Client: Which surface does my nanobody cover? The target is a phosphoadenosine phosphosulphate reductase domain-containing protein from Pseudomonadota.

Target: MRDPFKIEQPTCISFSGGRTSAYMLWRVLQANGGLPADAVVCFANTGKEVEATLRFVRDCAEHWQVPIHWLEYRPIEPGFVVVDFDTASRAGEPFEMLVRKRQYLPNPVARGCH

Starting nanobody: QVQLQESGGGLVQAGGSLRLSCAASGNTSSIAYLGWYRQAPGKEREFVAGILAVLTTYADSVKGRFTISRDNAKNTVYLQMNSLKPEDTAVYYCAAILTGSADIYWGQGTQVTVSS

Structure prediction before any mutation:
């Protein structure tokens, strides 16, 4: 059985800022001796997270010395923007824009992180 | 605050190759994402390939034929297009997303024409 936490190809790792995703990321880091050069960690911000979750995502990136890319949905191409802790939506704007679109528009980059 | 300039388009026979370049200038240190998009006459603009940090993603129609890459020293992203088909004929646009900006930056496009 192969090690499910070993990274052997370009990979997007979804990080939700929850306890389970933090454990999964930690396991990946342990199995690979840090974040492999061909792996990317992404946090999809809906704007509906509590502030403690945002702080936890920021703190995990600092503690593990791992870049975490913060993505937010937008209804126009390319379908997303990249933010950080200071610029991240906190009033649900990405979620509201997605609901108003009425149509689920898969973003190839964001889908690659699932 | 970022300007993008595409180059490398032209006329090529089916089965041939082209390499597109997108040179970025301005606040290039904040660029988080660079992507290639294309628009054929009378059709909607569609995703071709994108790069976020080290992650590359491709549209199904170009997988195995096109390769996106970047040269950070030159602030340039490339699209290597091999095994070109007439249906690849389009204007190709470069797009950039900067961290923390609501704006999406587009180049003016470069024409690629693949003759049969």
């Amino acid at each position: 059985m192969r090690d499910p936490f070993k990274i052997e190809q370009p990979t997007c790792i979804s990080f939700s800022g929850g306890r389970t995703s933090a454990y999964m990321l930690w396991r990946v880091l342990q199995a690979n001796g840090g974040l492999p050069a061909d792996a990317v960690v992404c946090f999809a911000n809906t704007g509906k997270e509590v502030e403690a979750t945002l702080r936890f995502v920021r703190d995990c990136a600092e503690h593990w010395q791992v870049p975490i890319h913060w993505l937010e949905y937008r209804p126009i191409e390319p379908g997303f923007v990249v933010v950080d802790f200071d610029t991240a939506s906190r009033a649900g704007e990405p979620f509201e824009m997605l609901v108003r679109k009425r149509q689920y528009l898969p973003n190839p980059v964001a889908r690659g992180c699932h | 605050q970022v300007q993008l300039q595409e180059s490398g388009g032209g006329l090529v026979q089916a089965g041939g190759s082209l390499r597109l370049s997108c040179a970025a200038s301005g606040n290039t240190s904040s660029i988080a994402y660079l992507g290639w998009y294309r628009q054929a006459p009378g059709k909607e603009r569609e995703f071709v390939a994108g790069i976020l940090a080290v992650l590359t993603t491709y549209a199904d129609s170009v997988k195995g034929r096109f390769t996106i890459s970047r040269d950070n020293a030159k602030n340039t992203v490339y699209l290597q297009m091999n095994s070109l088909k007439p249906e690849d004929t389009a204007v190709y646009y470069c797009a950039a997303i900067l961290t923390g900006s609501a704006d999406i930056y587009w180049g003016q496009g470069t024409q690629v024409t693949v003759s049969s």

Consultant: It covers a largely hydrophobic patch: the target's Pro78 and strand Phe80 to Val82, nearby Cys12 and Leu71, and helical Pro108 and Val109. Numbering runs sequentially along each chain, without an antibody scheme. All structures and outcomes here come from computation, and no affinity is measured. Each step is compared with the parent sequence, the best design so far.

Client: What about L52Y+I104K? CDR2's Leu52 touches the target's Leu71 and Val109, and CDR3's Ile104 touches its Pro78.

Consultant: The prediction is about level, so the parent sequence stays. Tyr52 hydrogen-bonds to the target's His69 and packs against Leu71, Phe80 and Val82, while Lys104 bonds to its Glu77 backbone. Lost contacts with the target's Pro78, Pro108 and Val109 may offset those gains.

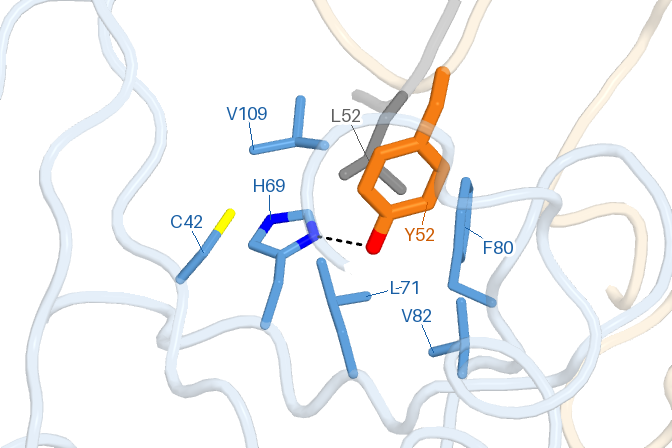
L52Y near the target's His69, Leu71, Phe80 and Val82, with the old side chain gray, the new one orange and target residues blue. Only one of the repeated predictions is pictured each time, with dashes for its possible hydrogen bonds; the text goes by what most predictions agree on, which may be fewer bonds.

Client: And T57D, where CDR2's Thr57 rests on the target's Pro108?

Consultant: It scores below the parent sequence. Asp57 keeps no steady target contact, probably because a carboxylate makes a poor partner for a proline ring.

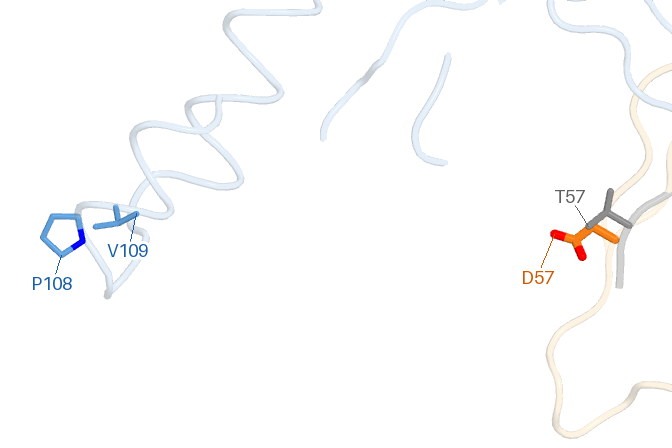
T57D beside the target's Pro108 and Val109.

Client: CDR3's Ser101 only grazes the target's Val81 and Val82. How does S101D fare?

Consultant: Predicted affinity rises, and this becomes the parent sequence. Asp101 merely brushes the target's Val82, and packing on its Pro108 and Val109 is lost elsewhere, so the contacts don't explain the gain.

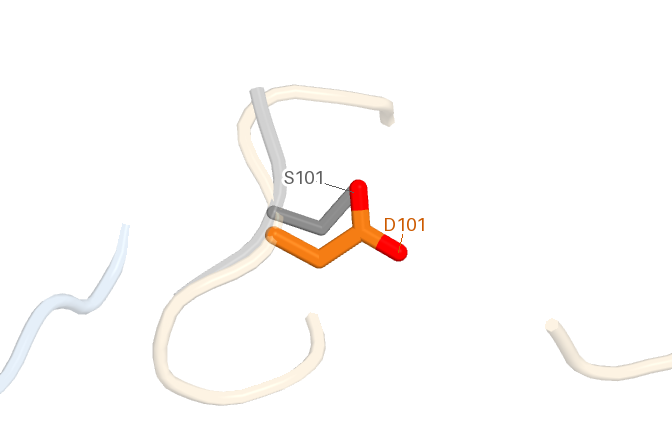
S101D, with no target residue close enough to draw.

Client: Next door, our Gly100 makes a backbone hydrogen bond with the backbone of the target's Val82. What does G100D do?

Consultant: The modelled interaction gets much weaker, and no reliable pose emerges. Glycine may supply the room or backbone flexibility needed to meet that strand.

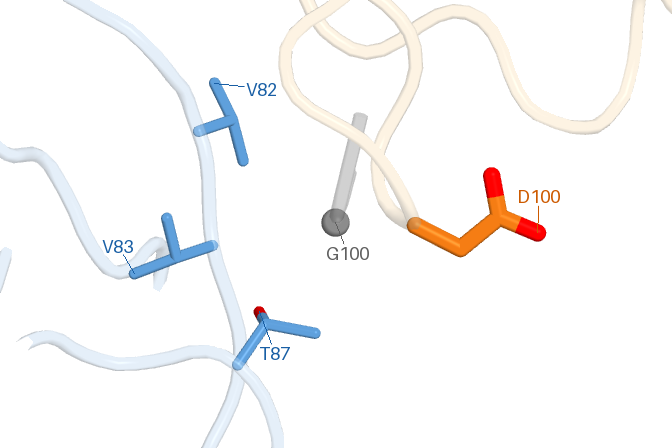
G100D near the target's Val82, Val83 and Thr87.

Client: What if A53H+G100V replaces that same glycine along with CDR2's Ala53, which lightly touches the target's Val40 and His69?

Consultant: The pair comes out far behind in the prediction, with no dependable placement. Both replacements add bulk close to the target, and either could be responsible.

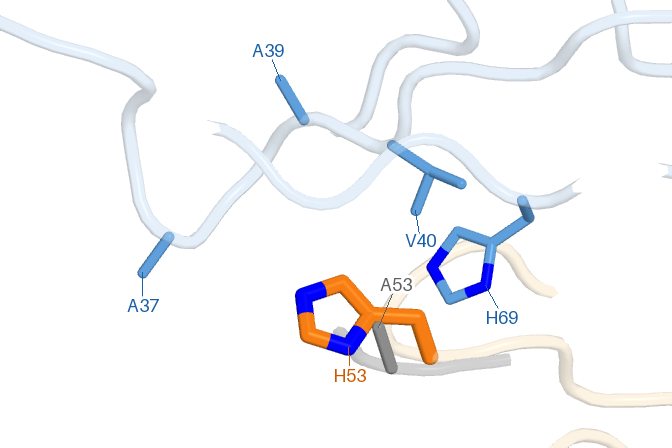
A53H near the target's Ala37, Ala39, Val40 and His69.

Client: CDR2's Leu55 packs against the target's Cys12 and Val40. How about L55D?

Consultant: The calculation strongly disfavors it and cannot settle on a complex. Burying a charge against those nonpolar strand residues would cost hydration with little in return, which is the likely problem.

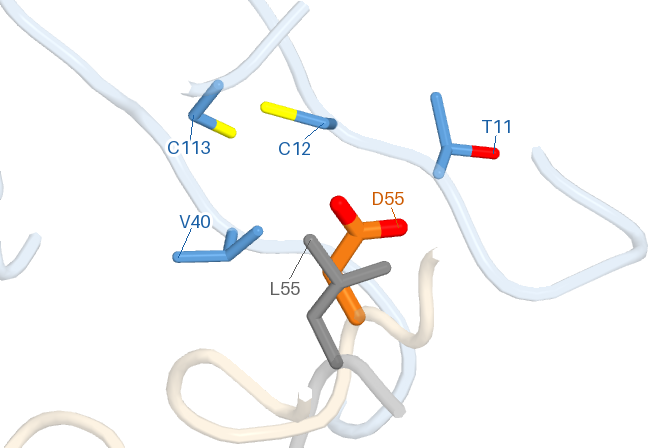
L55D among the target's Thr11, Cys12, Val40 and Cys113.

Client: And T99Y? In the parent sequence, CDR3's Thr99 contacts the target's Val82 and Asp84.

Consultant: Predicted affinity falls sharply, leaving the pose uncertain. A long, rigid aromatic side chain may not fit next to the backbone pairing made by our Gly100.

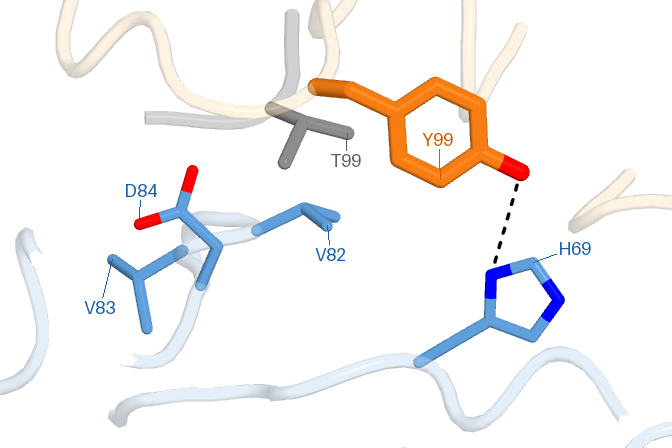
T99Y near the target's His69, Val82, Val83 and Asp84.

Client: Consider L98V+G100S. Our Leu98 just brushes the target's Val82, while Gly100 bonds to its backbone.

Consultant: This step scores below the parent sequence. Val98 remains a marginal contact, while Ser100 keeps the backbone bond and adds hydrogen bonds to the target's Asp84 and Thr87. Extra bonds evidently don't guarantee a better prediction. Losing glycine may strain the loop, though the replacement at 98 could also contribute.

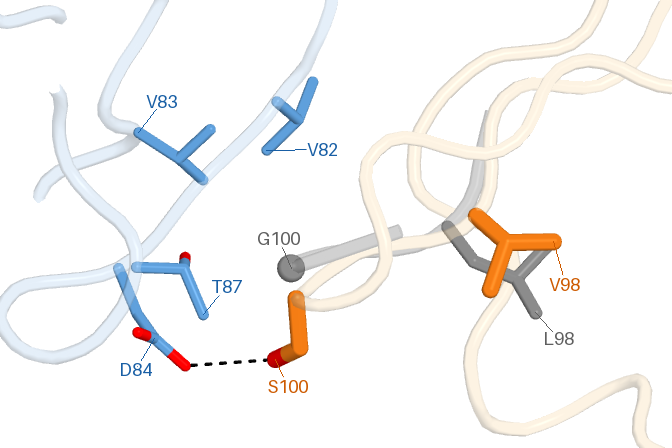
L98V+G100S near the target's Val82, Val83, Asp84 and Thr87.

Client: What happens with Y33G+I104D? CDR1's Tyr33 lies against the target's Pro78 and Phe80, and our Ile104 shares that proline.

Consultant: The modelled interaction weakens greatly, without a trustworthy pose. Glycine removes an aromatic packing surface, and aspartate brings negative charge near the target's Glu77. Both are plausible causes, and this step cannot separate them.

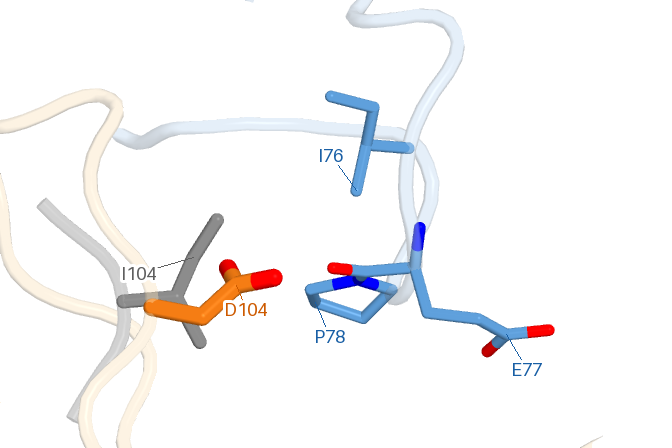
I104D overlaid on the parent sequence's pose, beside the target's Ile76, Glu77 and Pro78.

Client: And V54S+T99I? CDR2's Val54 touches the target's Ala37 and Asp38, and our Thr99 its Val82 and Asp84.

Consultant: The calculation favors this pair, which is carried forward. Ser54 hydrogen-bonds to the backbone of the target's Ala37, and Ile99 packs against its Asp84. Serine may suit that loop's exposed polar backbone, while isoleucine keeps threonine's branched shape without tyrosine's bulk. Neither can be credited alone.

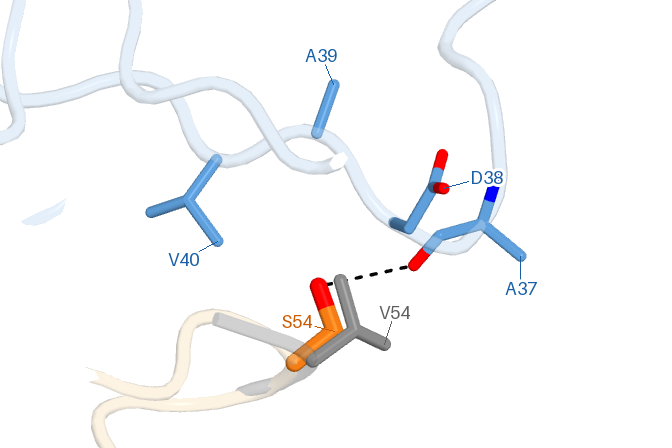
V54S beside the target's Ala37, Asp38, Ala39 and Val40.

Client: Our Leu52 now contacts the target's Val109, and Asp101 skims its Val82. What about L52P+D101G?

Consultant: It scores far below the parent sequence, and no convincing complex forms in the model. Proline could distort CDR2, while glycine could loosen CDR3 and also removes the previously favored aspartate.

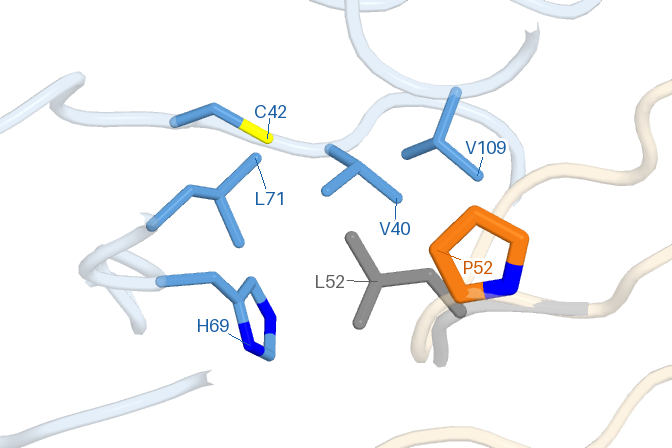
L52P laid onto the parent sequence's pose, near the target's Val40, His69, Leu71 and Val109.

Client: How does Y33W compare, given our tyrosine's packing on the target's Pro78 and Phe80?

Consultant: Predicted affinity is essentially unchanged, and Tyr33 stays. Tryptophan covers the same two residues, suggesting that either large aromatic ring serves. Around the target's Glu77, our Tyr37 gains a hydrogen bond while our Arg45 loses a salt bridge.

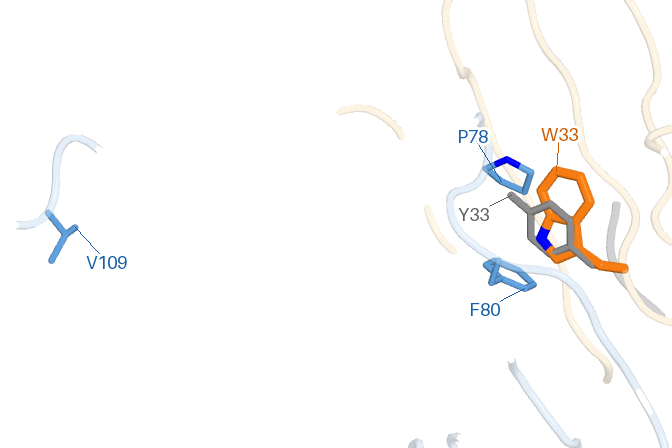
Y33W with the target's Pro78, Phe80 and Val109.

Client: In CDR3, Ala102 hardly reaches the target's Val81, and Ile104 rests on its Pro78. What does A102Q+I104P give?

Consultant: It comes out ahead in the prediction and becomes the parent sequence. Gln102 hydrogen-bonds to the target's Arg74. Pro104 retains the contact with Pro78, which our framework Trp106 now also touches. Glutamine's reach and proline's stiffening of the loop may both help, but their shares are unknown.

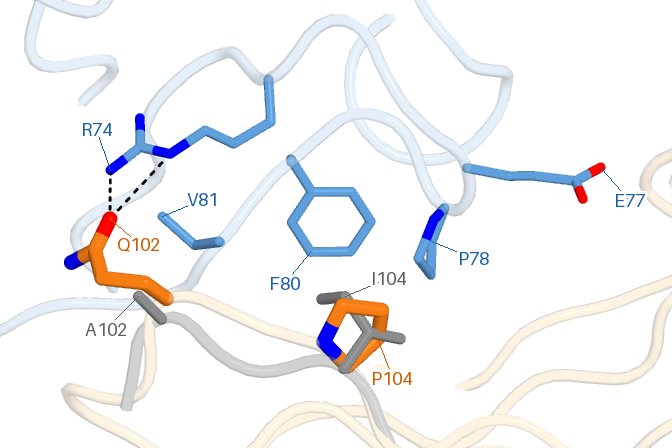
A102Q+I104P near the target's Arg74, Glu77, Pro78, Phe80 and Val81.

Client: And A53P, where our alanine makes only glancing contact with the target's Val40 and His69?

Consultant: Predicted affinity drops steeply, and the pose is unreliable. Proline removes a backbone NH and restricts the chain's angles, so it may misshape CDR2. Even a residue with little contact can matter to a loop's shape.

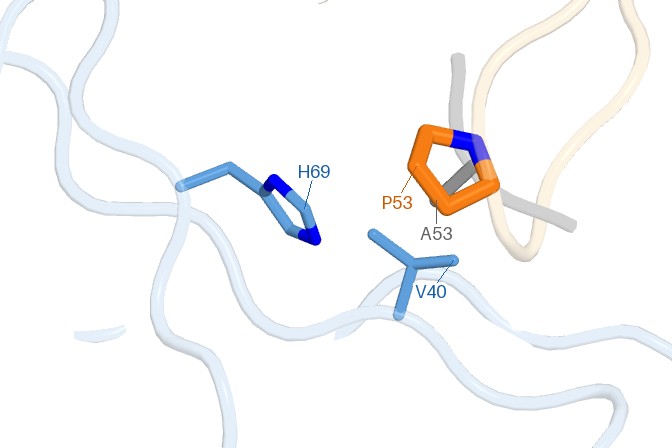
A53P superposed on the parent sequence's pose, with the target's Val40 and His69.

Client: Our Tyr33 now packs against the target's Pro78, Phe80 and Val109. What about Y33K?

Consultant: It is heavily disfavored by the calculation, with no credible placement. Lysine probably fails to supply the broad, flat face that tyrosine and tryptophan offer, and it brings charge into a nonpolar site.

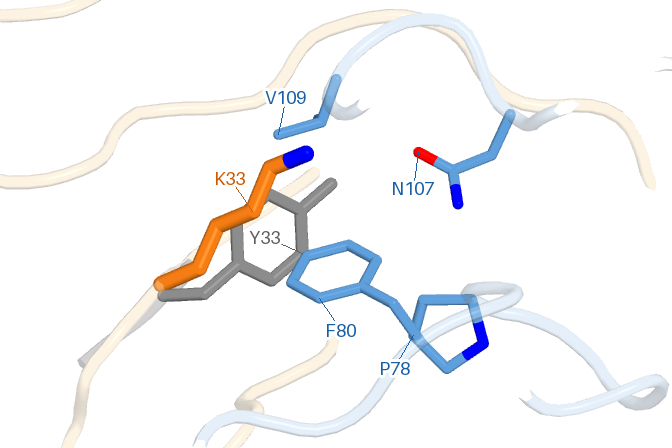
Y33K placed on the parent sequence's pose, near the target's Pro78, Phe80, Asn107 and Val109.

Client: And Y33I+D101R, replacing that same tyrosine and our Asp101, which grazes the target's Val81 and Val82?

Consultant: The modelled interaction gets far weaker. Ile33 touches the target's Phe80 and Val82 but leaves Pro78 and Val109, while Arg101 only brushes Val81. Our Tyr37 also loses its packing on the target's Glu77 and Pro78. Hydrophobicity alone may be insufficient at 33, although the charge reversal at 101 could be responsible too.

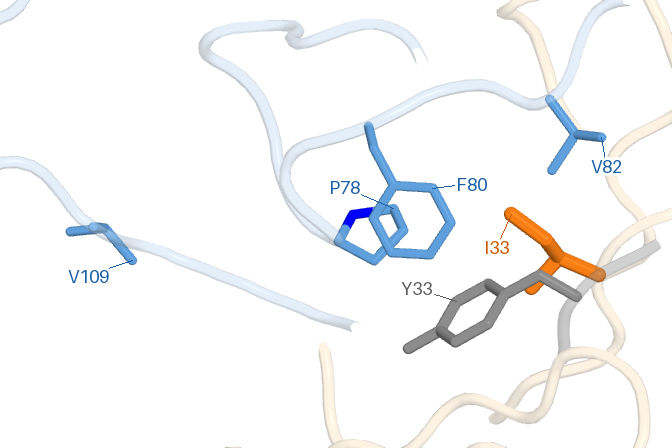
Y33I near the target's Pro78, Phe80, Val82 and Val109.

Client: Which design is best overall?

Consultant: The one carrying V54S+T99I+S101D+A102Q+I104P. It comes out far ahead of the start in the prediction, with moderate confidence in its modelled interface.

Final nanobody: QVQLQESGGGLVQAGGSLRLSCAASGNTSSIAYLGWYRQAPGKEREFVAGILASLTTYADSVKGRFTISRDNAKNTVYLQMNSLKPEDTAVYYCAAILIGDQDPYWGQGTQVTVSS

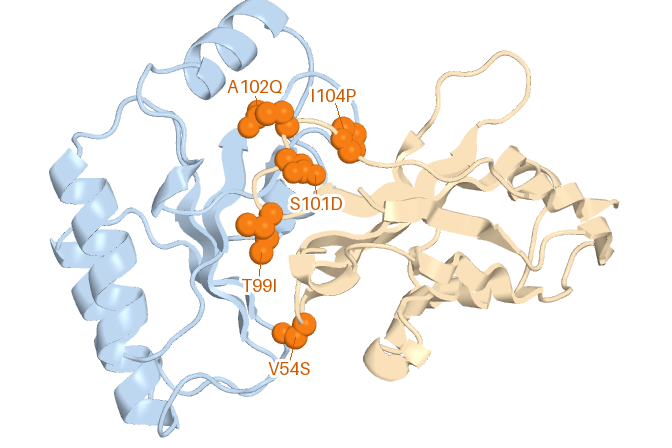
The whole final complex, with the target pale blue, the binder pale orange and the side chains that differ from the start as orange spheres.

Client: So what does this target want from a binder?

Consultant: The predictions favor a large aromatic at binder position 33, against the target's Pro78 and Phe80. They favor keeping Gly100 for backbone pairing with the target's Val82, nonpolar Leu55 on its Cys12 and Val40, and uncharged Thr57 by its Pro108. Our Ile97 spans the target's Pro78 and Phe80 to Val82, and framework Tyr37, Arg45 and Trp106 gather around its Glu77, though these positions go untested.

Around that core, the calculation favors Asp101 and two pairs, Ser54 with Ile99 and Gln102 with Pro104. In each pair, one residue offers a hydrogen bond to a target loop and the other a compact packing surface. The predictions argue against aspartate at binder positions 55 and 57, lysine at 33, proline at 53, tyrosine at 99, and giving up the glycine at 100.